Client: The target is the co-chaperonin GroES: MNIRPLHDRVIIKREEVETRSAGGIVLTGSAATKSTRAKVLAVGKGRILENGTVQPLDVKVGDIVIFNDGYGVKSEKIDGEEVLIISENDILAIVE

The starting binder is a nanobody, numbered sequentially rather than by an antibody scheme: EVQLLESGGGLVQPGGSLRLSCAASGFSILFYLMSWVRQAPGKGPEWVSGIIGFTGTTYYARSVKGRFTISRDNSKNTLYLQMNSLRAEDTAVYYCARSNYYPDGGRALEAIDYRGQGTLVTVSS

How does it sit?

Consultant: All structures and binding outcomes here are computed, not measured. In the binder's CDR1, Phe31 lies against target Lys13, Leu41, Glu81 and Val83, with a backbone hydrogen bond to Lys39, while Leu30 meets target Asp79. In CDR2, Phe54 covers target Ile3, Ile11, Leu41, Ala42 and Ile78, Ile52 touches target Val61, and Thr55 touches target Ala42.

Client: R107E changes a CDR3 arginine with no lasting target contact. How does its predicted affinity compare with the start?

Consultant: It outperforms the start and becomes the running best. Glu107 has no lasting contact either, but binder Tyr102 now meets target Gly62, so the benefit may be indirect.

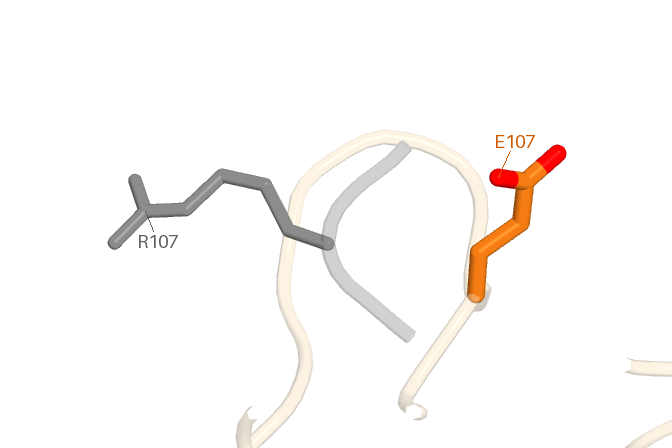
R107E, with the old binder overlaid on the new pose, old side chain gray and new orange; target residues, otherwise blue, are too distant to appear. In every panel, a dashed line is a polar contact in that particular model; some don't hold up in repeat predictions, and the text doesn't count them.

Client: T55N replaces the threonine against target Ala42. Is it predicted to bind more strongly or more weakly?

Consultant: Much more weakly. No reliable pose emerges; perhaps asparagine fits this nonpolar spot less well than threonine.

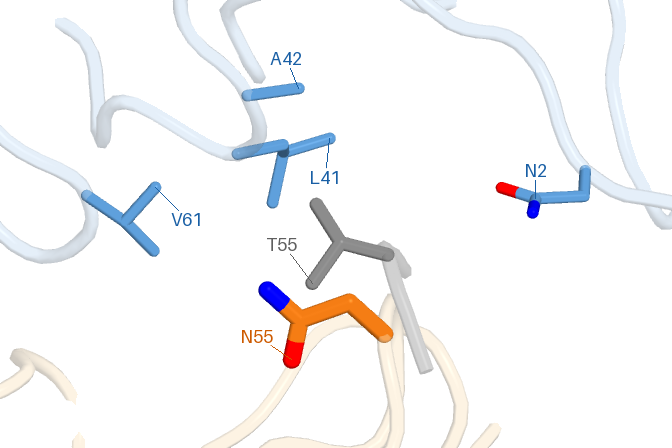
T55N beside target Asn2, Leu41, Ala42 and Val61.

Client: F31D removes the ring against target Lys13, Leu41, Glu81 and Val83. Might we expect poorer binding?

Consultant: Yes, far poorer, with no dependable placement. A short, charged side chain probably cannot cover those nonpolar surfaces.

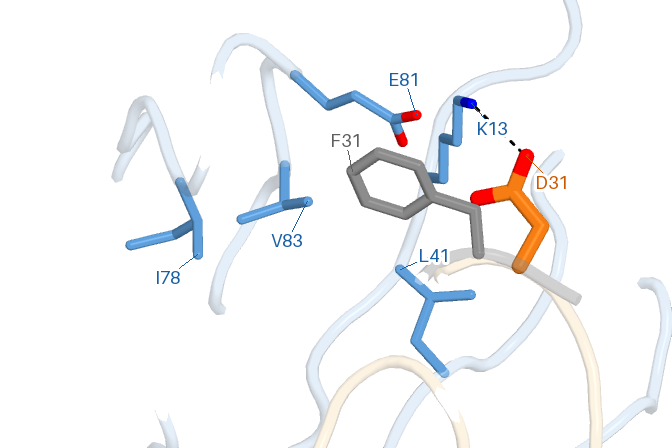
F31D among target Lys13, Leu41, Glu81 and Val83.

Client: F31H puts a different ring on that patch. How does it compare with the running best?

Consultant: It falls far short in the predictions, and its pose is uncertain. Histidine is probably too polar here.

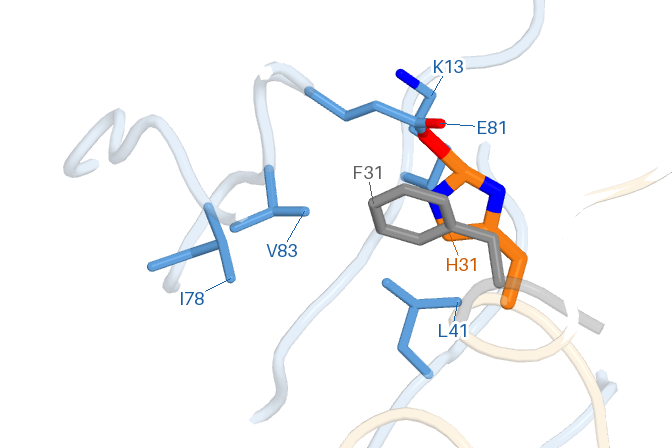
F31H among target Lys13, Leu41, Glu81 and Val83.

Client: N100D changes a CDR3 asparagine whose backbone hydrogen-bonds to target Lys39. Stronger or weaker?

Consultant: Stronger, as modelled, so it joins R107E in the running best. Asp100 forms a salt bridge with that lysine, likely benefiting from added charge in a side chain of similar size.

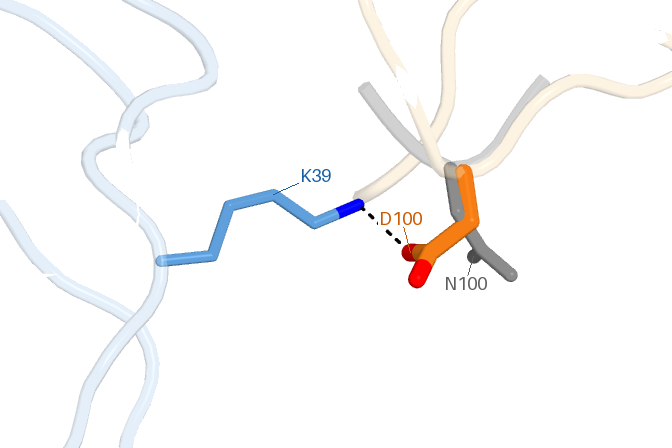
N100D beside target Lys39.

Client: I52T changes the isoleucine resting on target Val61. Might binding suffer?

Consultant: Yes, a large loss is expected. Thr52 loses that contact, plausibly because it is smaller and more polar. The pose seems to shift: binder Phe54 and Arg72 gain hydrogen bonds to the target's N-terminal residues, while binder Phe31 loses its bond to target Lys39 and binder Tyr102 leaves target Gly62.

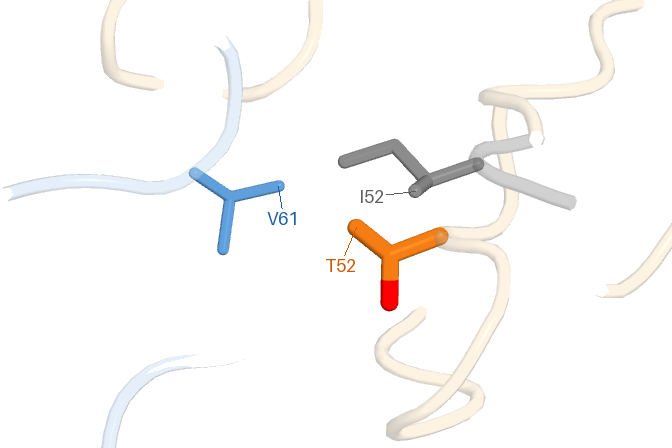
I52T beside target Val61.

Client: F54S removes the ring now covering target Ile3, Ile11, Leu41 and Ala42. How does this variant compare?

Consultant: Its predicted binding falls well short, without a trustworthy pose. Serine is presumably too small and polar for that hydrophobic cluster.

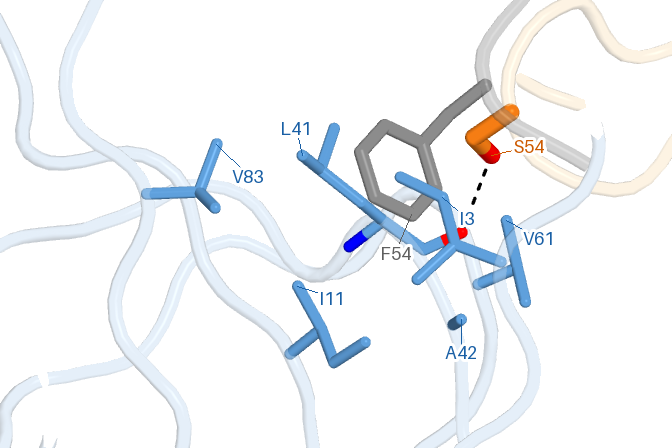
F54S among target Ile3, Ile11, Leu41 and Ala42.

Client: P103I replaces a CDR3 proline that makes no consistent contact. A stronger binder or a weaker one?

Consultant: A much weaker one, by prediction. Ile103 makes none either, and neighbouring Tyr102 loses target Gly62. Proline may hold the loop in shape.

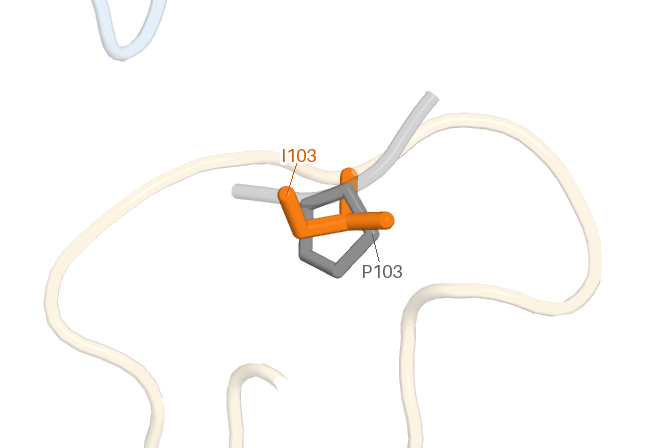
P103I, with no target residue near enough to show.

Client: F54Y adds a hydroxyl to the ring on target Ile3, Ile11, Leu41 and Ala42. Might it bind more poorly?

Consultant: Yes, poorer binding is expected. Tyr54 keeps most of that packing, adds target Asn2 and Ile78, and hydrogen-bonds with target Asn2 and Ile3. Those bonds may not repay the cost of taking a hydroxyl out of water.

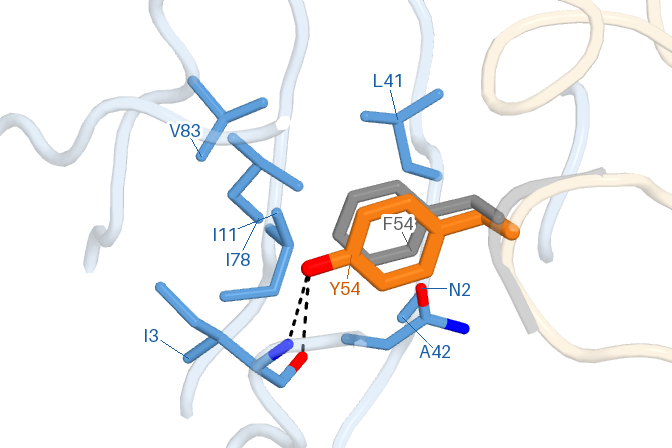
F54Y among target Asn2, Ile3, Ile11, Leu41, Ala42 and Ile78.

Client: F31W enlarges the ring against target Lys13, Leu41, Glu81 and Val83. Where does its predicted affinity stand?

Consultant: Below the running best. Trp31 keeps those contacts and reaches target Ile78, while binder Asp104 gains a salt bridge to target Lys60. The contacts don't explain the decline.

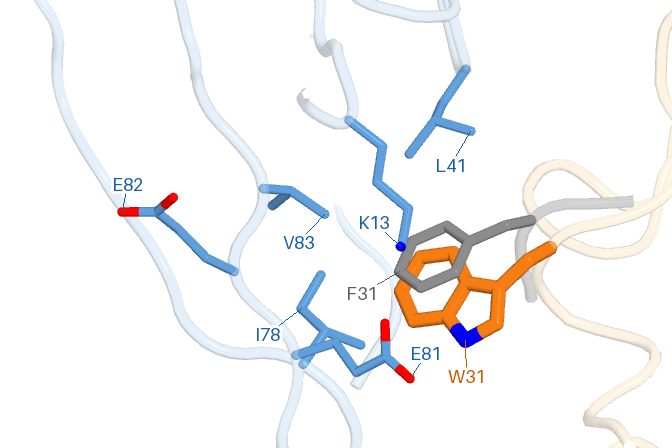
F31W among target Lys13, Leu41, Ile78, Glu81 and Val83.

Client: F31E swaps that same phenylalanine, beside target Lys13 and Glu81, for an acid. Stronger or weaker?

Consultant: Far weaker in the modelling, with no convincing pose. Lost hydrophobic packing likely outweighs any attraction to the lysine.

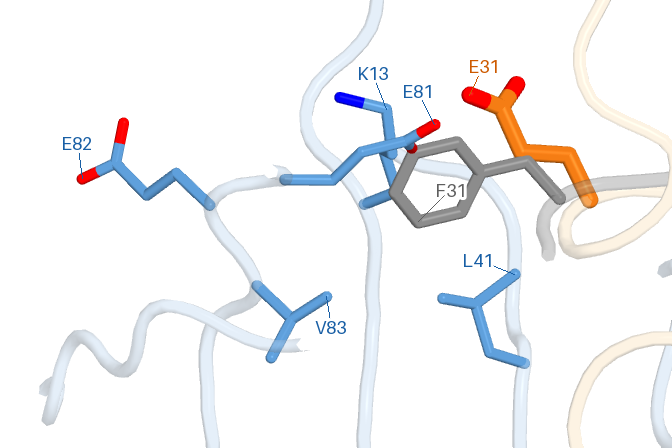
F31E among target Lys13, Leu41, Glu81 and Val83.

Client: Y102Q replaces the CDR3 tyrosine lying on target Val61 and Gly62. Should we expect poorer binding?

Consultant: Yes, much poorer. Gln102 only grazes both, suggesting that this surface needs a broad ring.

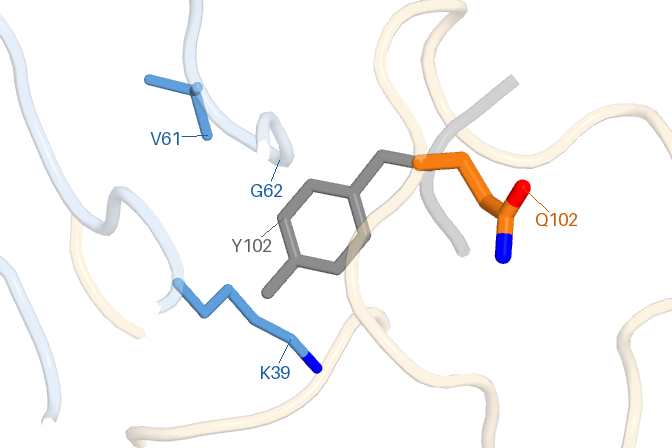
Y102Q beside target Lys39, Val61 and Gly62.

Client: Y32W enlarges a CDR1 tyrosine that just brushes target Lys39. How does it compare?

Consultant: It is predicted to trail the running best badly. Trp32 still only brushes the lysine, so the contacts leave this unexplained.

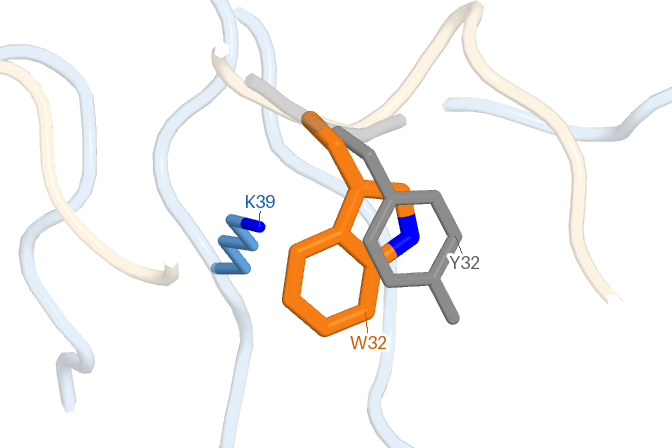
Y32W beside target Lys39.

Client: D104P changes a CDR3 aspartate in marginal contact with target Lys60. Is the variant stronger or weaker?

Consultant: Stronger, as computed, and the change is carried forward with R107E and N100D. Pro104 has no persistent target contact; it may stiffen the loop in a useful shape.

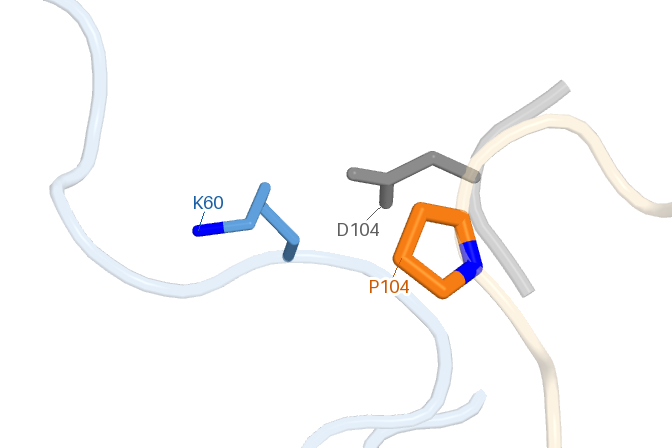
D104P with target Lys60.

Client: Y102E removes the ring that now rests on target Lys39, Val61 and Gly62. Might binding be poorer?

Consultant: Yes, far poorer binding is expected. Glu102 holds no stable contact, so charge apparently cannot substitute for the ring's packing.

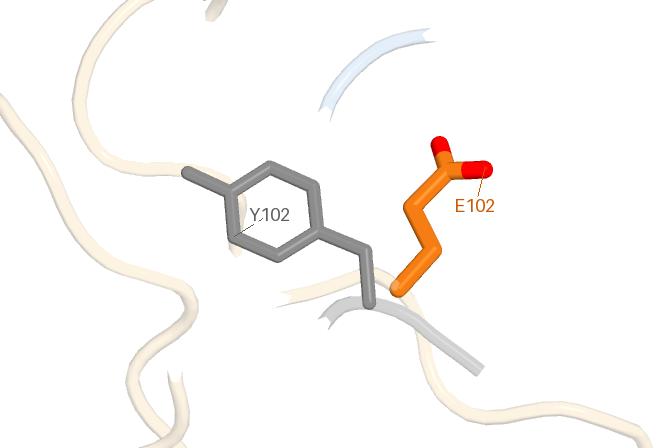
Y102E, with the old binder overlaid on the new pose and no target residue near enough to show.

Client: F31L puts leucine in place of the ring on target Lys13, Leu41, Glu81 and Val83. How does predicted affinity compare?

Consultant: It falls short. Leu31 keeps all but Val83. Binder Ser28 and Leu30 gain target Glu81, but Ser28 loses a hydrogen bond to target Asp79. Target Lys39 also loses its backbone bond from binder Asp100 and its packing with binder Tyr102. Leucine seems suitably nonpolar but an imperfect fit.

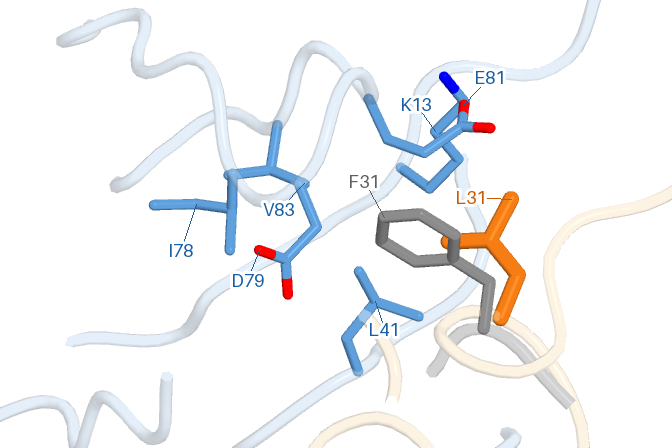
F31L among target Lys13, Leu41, Asp79, Glu81 and Val83.

Client: Which design comes out best overall?

Consultant: The one combining R107E, N100D and D104P: EVQLLESGGGLVQPGGSLRLSCAASGFSILFYLMSWVRQAPGKGPEWVSGIIGFTGTTYYARSVKGRFTISRDNSKNTLYLQMNSLRAEDTAVYYCARSDYYPPGGEALEAIDYRGQGTLVTVSS

It is predicted to bind far better than the start, with moderate confidence in the modelled interface.

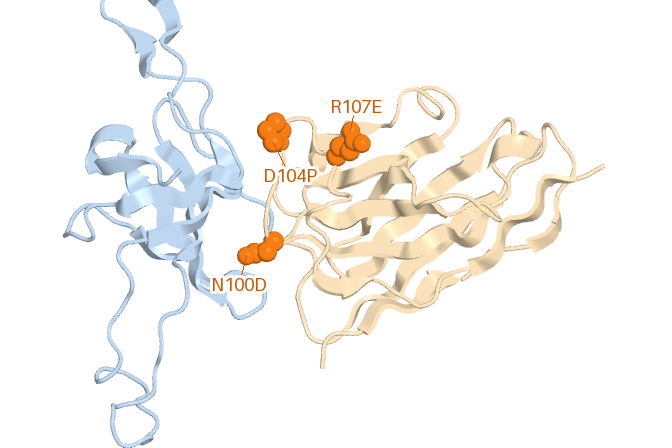
The final complex, target pale blue and binder pale orange, with Asp100, Pro104 and Glu107 side chains as orange spheres.

Client: What does this target want from a binder?

Consultant: The predictions favor phenylalanine at binder positions 31 and 54, both meeting the hydrophobic surface around target Leu41. Other large, mostly nonpolar side chains lose ground there, and smaller polar or charged ones lose much more. Binder Ile52 on target Val61 and binder Thr55 on target Ala42 are also worth keeping.

In CDR3, they favor Asp100 paired with target Lys39 and the Tyr102 ring across target Lys39, Val61 and Gly62. Binder Pro103, Pro104 and Glu107 are preferred too, probably for indirect reasons.

They argue against trading the contact rings for acids, even near target lysines, and against tryptophan at binder position 31 or 32. Extra contacts alone do not ensure better predicted binding.